Scientist: The target is a TadE/TadG family type IV pilus assembly protein from Polymorphobacter sp.

Target sequence: MRRDRGGSAAVEMALLLPLMSMMICGTMQYGVLMFTYNSMLNTARNGARALAVGSASESDVVTTAKANLPGWVAAADWTITPEDTTTTGTNQVVTEISVKSEKATILPLIPMPETLDVRVVMLKEA

Starting minibinder: RIRIRRKIRRIRKILKKLAKILEKMIKEMKKDLKKMKENAKGWSPEERKEAEEDIRENEENIDILEELLELLEELLD

Predicted structure:
Amino acid sequence: MRRDRGGSAAVEMALLLPLMSMMICGTMQYGVLMFTYNSMLNTARNGARALAVGSASESDVVTTAKANLPGWVAAADWTITPEDTTTTGTNQVVTEISVKSEKATILPLIPMPETLDVRVVMLKEA
Amino acid sequence: RIRIRRKIRRIRKILKKLAKILEKMIKEMKKDLKKMKENAKGWSPEERKEAEEDIRENEENIDILEELLELLEELLD
Repeated sequence: MRRDRGGSAAVEMALLLPLMSMMICGTMQYGVLMFTYNSMLNTARNGARALAVGSASESDVVTTAKANLPGWVAAADWTITPEDTTTTGTNQVVTEISVKSEKATILPLIPMPETLDVRVVMLKEA
Repeated sequence: RIRIRRKIRRIRKILKKLAKILEKMIKEMKKDLKKMKENAKGWSPEERKEAEEDIRENEENIDILEELLELLEELLD
């Protein structure tokens, strides 16, 4: 039914602690990263679309993006770069959003890339 | 012996803090998901298809974190 109580309990705790720690840190880091990245990507798509159809100015895109990005990151820490890339010979609009990982992380539990970046490219409607 | 019990108590305190942070994160993610669903209603059919994929991914993210929270609450029982 069961093993020895004293020795078995200590061994079980020693085996559980590293596993629990890795699972918790990994899952939280994964969830925070995916949530932040998906929010950045969704916001960049919305901004690029608004530029592509001409319904918003570049400053409007920046303002809207800061309103929609995770509120626990200070607005000044986001770098939001809407641009028209006519220098590539195409009618493209780009919205880039980046943040330093240290500003987006609640707790530095596991090494992360230095920045989180997304870039969305859309064709400009004429 | 006393040292092991002291370490267990410290770990339980840390896990309680992590559970609170995780619960707060899940609430924020659910707010964002609700906003994504409302924004999607105003989009063309093709744009809604992209938004539905985003919504599905976020629902999956939330499910993973909710299962982690349930596991943490069971461990802290």

All structures and binding effects here are computed, and would take experiments to confirm.

What does M29S/L68W do to the binder?

Colleague: It ranks far worse. Binder Met29 originally rests against target Phe35, and binder Leu68 against target Ile24, Thr27 and Met28. The candidate cannot be placed reliably. Lost hydrophobic contact, crowding by tryptophan, or both could be responsible.

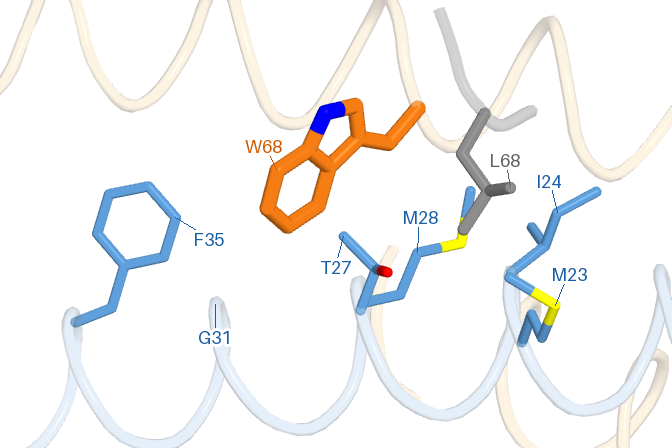
L68W near target Ile24, Thr27 and Met28, with the old side chain gray, the new orange and target residues blue. Dashes in these pictures mark polar contacts in a single prediction; only those that persist from model to model count as bonds in the text.

Scientist: What about E47I/I64L?

Colleague: Predicted binding is much weaker, with no dependable binding geometry. Isoleucine cannot keep the salt bridge from Glu47, in the binder's loop, to target Arg49. Binder Ile64 only grazes target Thr27, but its replacement may matter too.

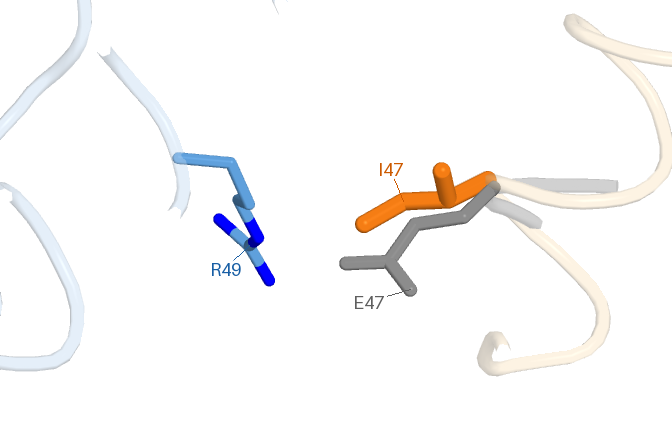
E47I overlaid on the earlier pose, beside target Arg49.

Scientist: And L18I, in the first helix?

Colleague: It ranks about the same, so we keep leucine. Isoleucine preserves the hydrophobic contact with target Met28 and adds target Leu107, while binder Ile21 loses touch with that methionine.

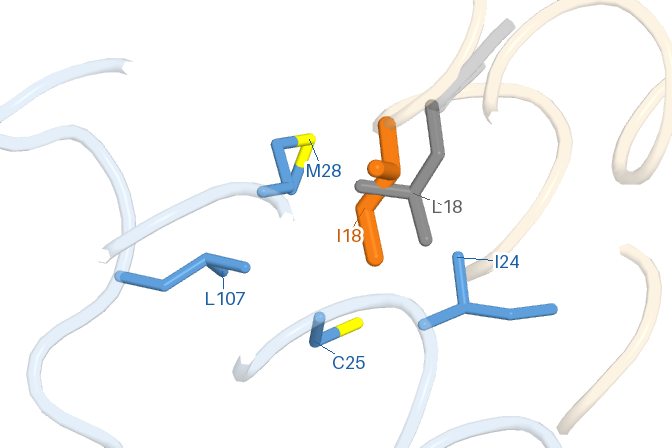
L18I beside target Met28 and Leu107.

Scientist: How does M29E/M36N fare?

Colleague: Predicted affinity decreases sharply. Binder Met29 and Met36 lie against target Phe35 and Asn42, respectively. Polar replacements plausibly cover that surface poorly, though the candidate's placement is uncertain.

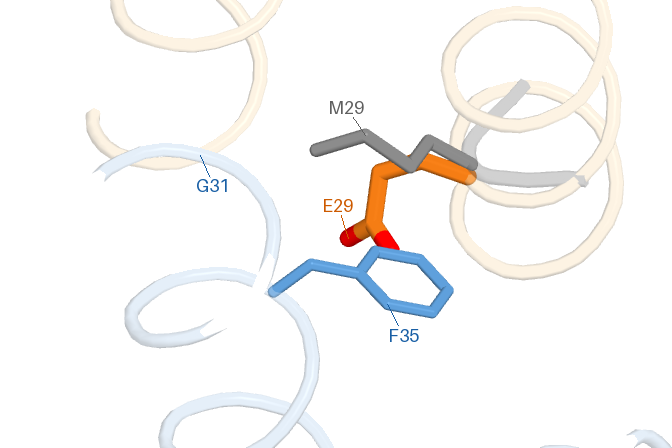
M29E overlaid on the earlier pose, near target Gly31 and Phe35.

Scientist: What happens with I8E/E47W/E50Y/L75M?

Colleague: It ranks lower. The changes remove the binder's Glu47 salt bridge to target Arg49 and alter its Leu75, which meets target Met20. Binder Ile8 and Glu50 start with only marginal contact, at target Met13 and Arg45. Without a trustworthy pose, the cause stays open.

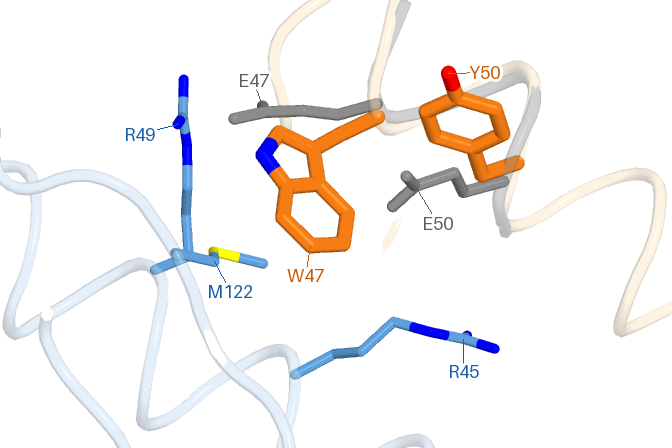
E47W/E50Y overlaid on the earlier pose, near target Arg45, Arg49 and Met122.

Scientist: And L18H/M29E?

Colleague: That is predicted to destabilize the complex greatly. Polar side chains replace the hydrophobic partners of target Met28 and Phe35, and no clear binding arrangement emerges.

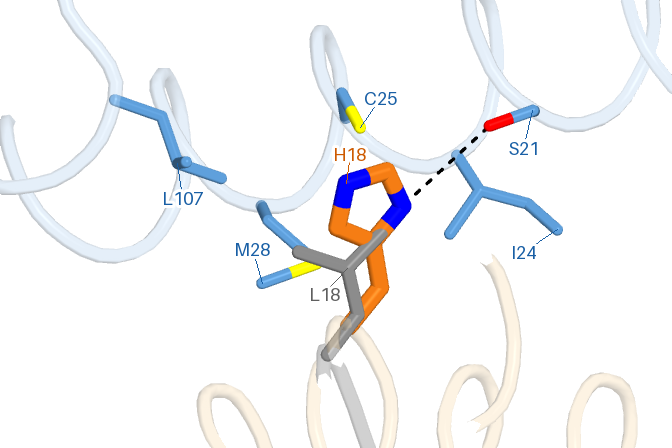
L18H near target Ser21, Cys25 and Met28.

Scientist: What about M29K alone?

Colleague: It ranks far lower, again without a reliable pose. This isolates binder Met29. Since the serine and glutamate candidates also suffer, I infer that target Phe35 needs a nonpolar neighbor here.

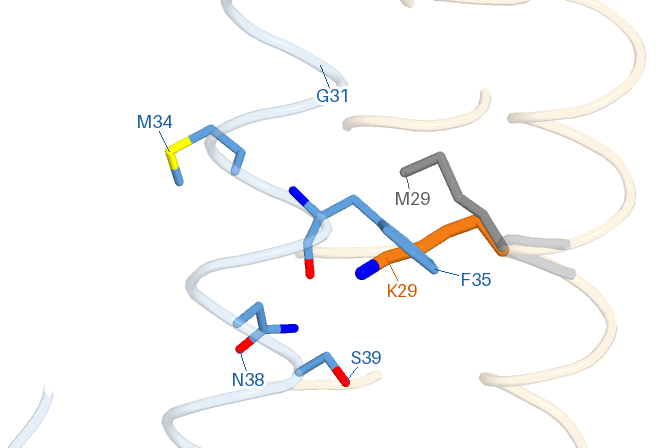
M29K overlaid on the earlier pose, near target Met34, Phe35 and Asn38.

Scientist: What does L18E/L75S do?

Colleague: Predicted affinity is essentially unchanged, and the starting sequence remains the working design. Binder Glu18 trades target Met28 for contact with Cys25 and a hydrogen bond to Ser21. The small binder Ser75 scarcely reaches target Met20, so gains and losses may offset each other.

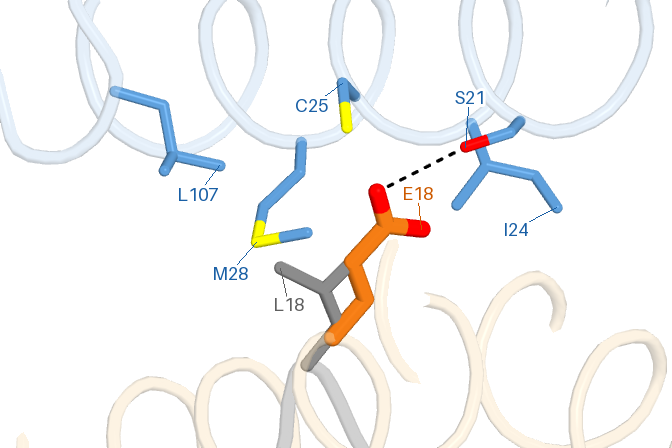
L18E near target Ser21, Cys25 and Met28.

Scientist: And N61I, in the second helix?

Colleague: It ranks better and becomes the working design. Binder Asn61 only skims target Tyr30, Met34 and Phe35, whereas isoleucine settles against target Gly31, Met34 and Phe35. A hydrophobic side chain probably suits this nonpolar helical surface, where glycine leaves room. Binder Asp32 also gains a hydrogen bond to target Ser39.

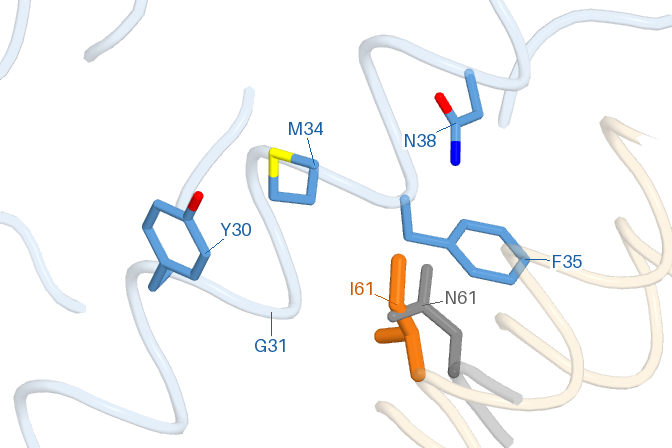
N61I beside target Gly31, Met34 and Phe35.

Scientist: How does N39H/L72F compare with that?

Colleague: Predicted binding is weaker. Binder His39 sits more closely against target Asn46 and Asn68 than asparagine does, and binder Phe72 retains leucine's contact with target Ile24. Binder Asp32 switches its hydrogen bond from target Ser39 to the Gly71 backbone. These contacts don't clearly explain the decline.

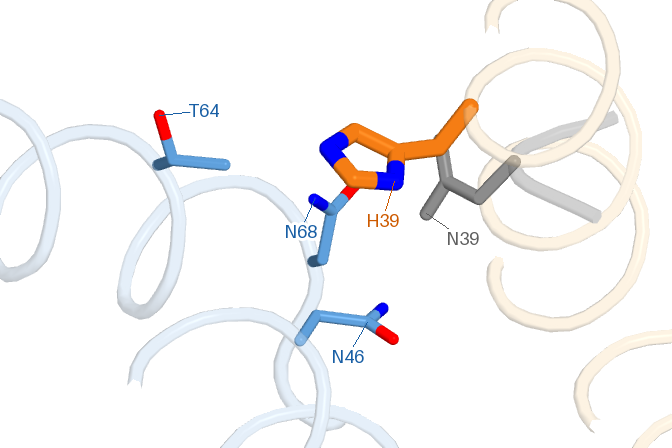
N39H near target Asn46, Thr64 and Asn68.

Scientist: What about I11Q/S44P?

Colleague: Predicted affinity increases, and both changes carry forward. Binder Gln11 keeps isoleucine's contact with target Leu17, adds Pro18, and hydrogen-bonds to target Ser21. In the binder's loop, Pro44 meets target Arg49, where serine has no steady partner. The new amide or a stiffer loop could help, but neither change is isolated.

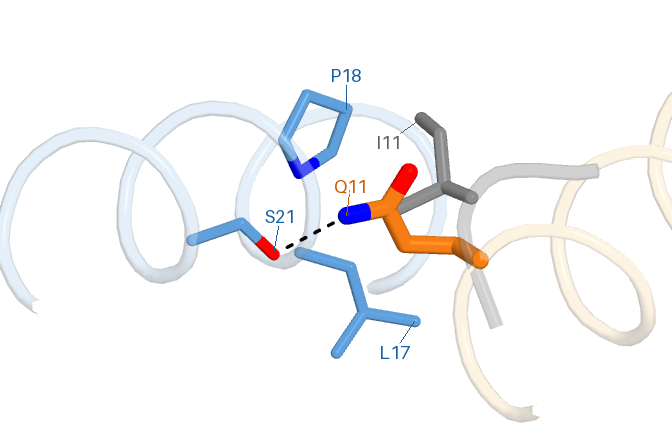
I11Q beside target Leu17, Pro18 and Ser21.

Scientist: What comes of E50D/A51Q/D54N/L65F?

Colleague: This candidate is predicted to stabilize the complex and becomes the working design. In the second helix, binder Gln51 spans a gap that alanine hardly reaches across, hydrogen-bonding to target Asn42, Arg45 and Asn46. Binder Asn54 replaces a salt bridge to target Arg45 with a hydrogen bond, and binder Asp50 makes fuller contact with that arginine.

Binder Phe65 covers target Met28, Gly31 and Val32, where leucine offers only glancing contact. Amides seem suited to the polar patch and an aromatic ring to the nonpolar one, though the credit belongs to the whole set.

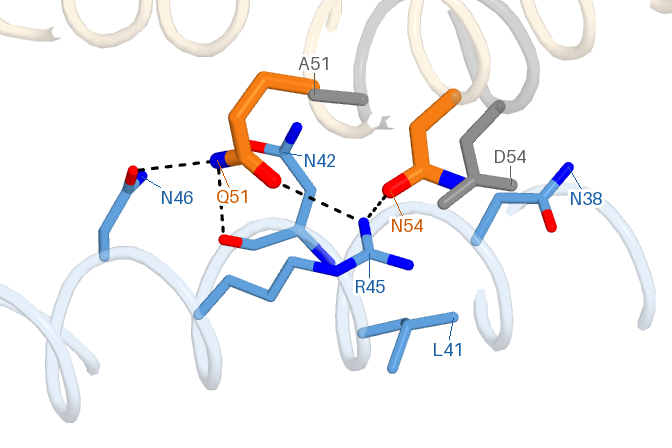
A51Q/D54N near target Asn42, Arg45 and Asn46.

Scientist: And L18E by itself, on this background?

Colleague: The ranking hardly moves, so leucine stays. Glutamate keeps the contact with target Cys25, adds Ile24, and hydrogen-bonds to target Ser21. That hydroxyl partner may compensate for placing a charge beside nonpolar residues.

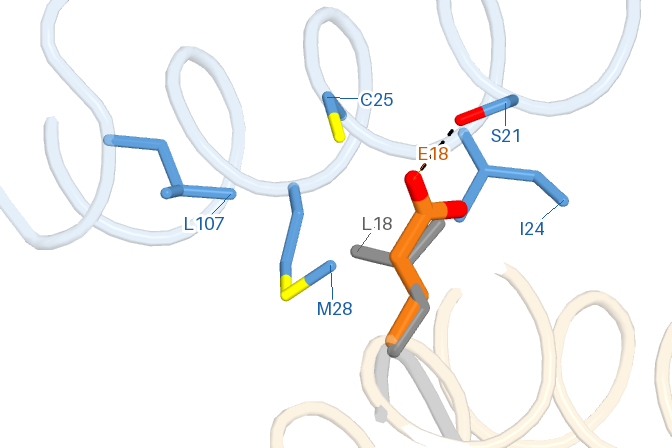
L18E beside target Ser21, Ile24 and Cys25.

Scientist: What does I21V/E28D do?

Colleague: Predicted binding is about as strong, and neither change is kept. The shorter binder Val21 largely withdraws from target Met28, while binder Leu18 picks up that contact, perhaps compensating. Binder Asp28 lies against target Trp72, as glutamate does.

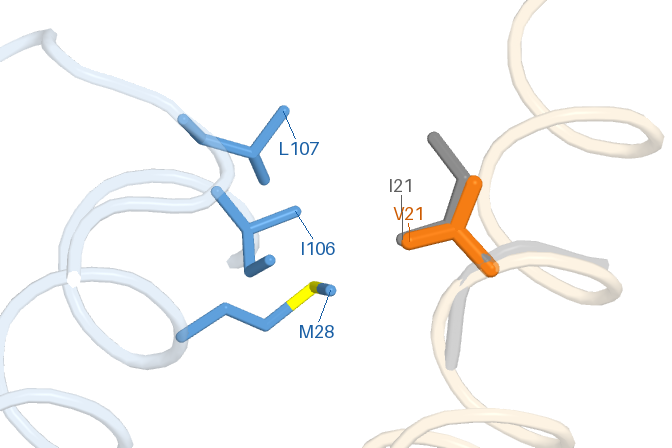
I21V near target Met28, Ile106 and Leu107.

Scientist: How about I8F/Q11S/N39K/L71F?

Colleague: It ranks about level, leaving the working design unchanged. Binder Phe8 exchanges target Ala10 for Met13 and Leu17 while keeping Ala14. Binder Ser11 loses target Pro18, binder Lys39 touches target Asn68 without the former hydrogen bond, and binder Phe71 keeps target Met20 but loses Ile24. These effects may cancel.

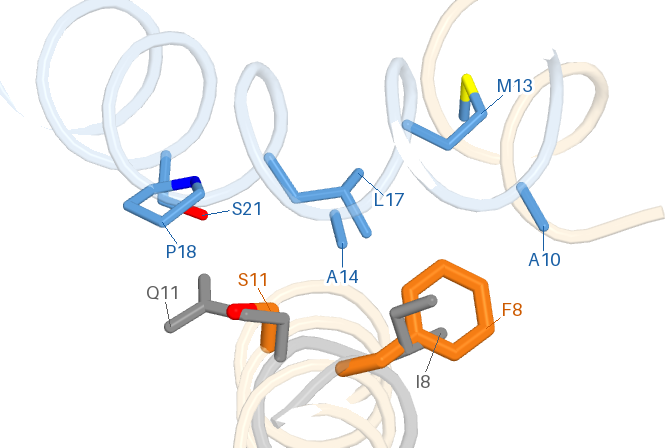
I8F/Q11S near target Met13, Ala14, Leu17 and Pro18.

Scientist: And Q11M/P44D/E57Y/N58L?

Colleague: Predicted affinity decreases steeply. Binder Leu58 stays against target Phe35 and Asn38 but cannot make asparagine's hydrogen bonds to the Phe35 backbone and to Asn38. Hydrogen bonds from binder Asp32 and Trp43 to target Ser39 and Asn46 also disappear.

Meanwhile, binder Met11 preserves glutamine's contacts, binder Asp44 gains a salt bridge to target Arg49, and binder Tyr57 engages target Met34 and Asn38. The lost hydrogen bonds may outweigh those gains, though no single change can be blamed.

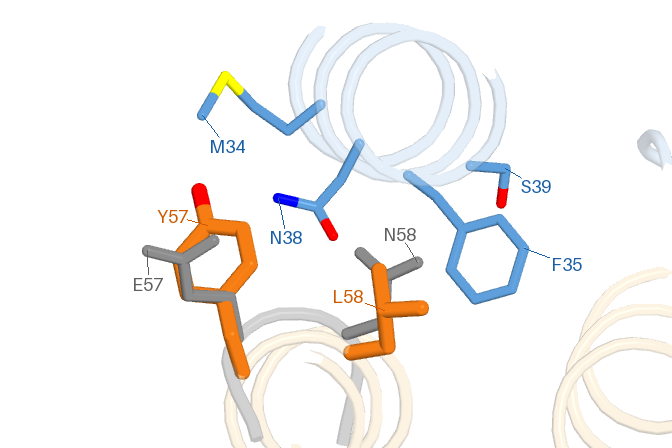
E57Y/N58L near target Met34, Phe35 and Asn38.

Scientist: Which design ranks highest overall?

Colleague: The one carrying I11Q/S44P/E50D/A51Q/D54N/N61I/L65F. It ranks far better than the start, and its interface is predicted with confidence.

Final sequence: RIRIRRKIRRQRKILKKLAKILEKMIKEMKKDLKKMKENAKGWPPEERKDQEENIRENEEIIDIFEELLELLEELLD

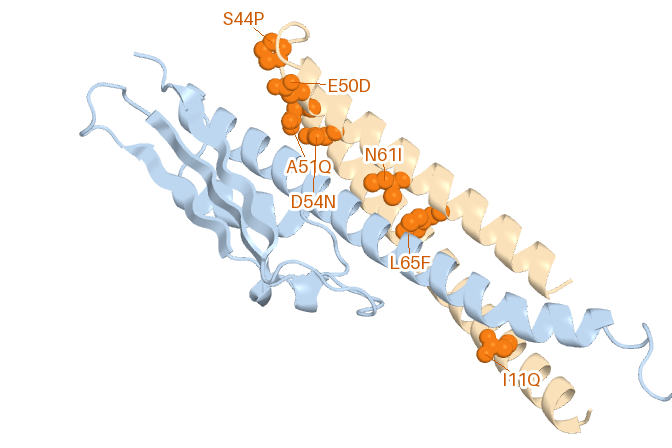
The final complex, with the target pale blue, the binder pale orange and side chains that differ from the start as orange spheres.

Scientist: So what does this target want from a binder?

Colleague: The predictions favor hydrophobic coverage of the target helix from Met28 to Phe35. Binder Met29 and Ile61 have the clearest individual support, with Phe65 supported as part of a group. Along target Asn38, Asn42, Arg45 and Asn46, they favor hydrogen-bonding side chains such as binder Gln51, Asn54 and Asn58, although that evidence comes from combined changes. Binder Gln11 and Pro44 are favored as a pair, and binder position 18 tolerates isoleucine or glutamate.

They argue against charged or small polar residues at binder position 29 and, less certainly, against removing the amide at 58 or putting a hydrophobic residue at 47. Extra bulk or an added salt bridge does not guarantee stronger predicted binding, so match each side chain to the patch it faces.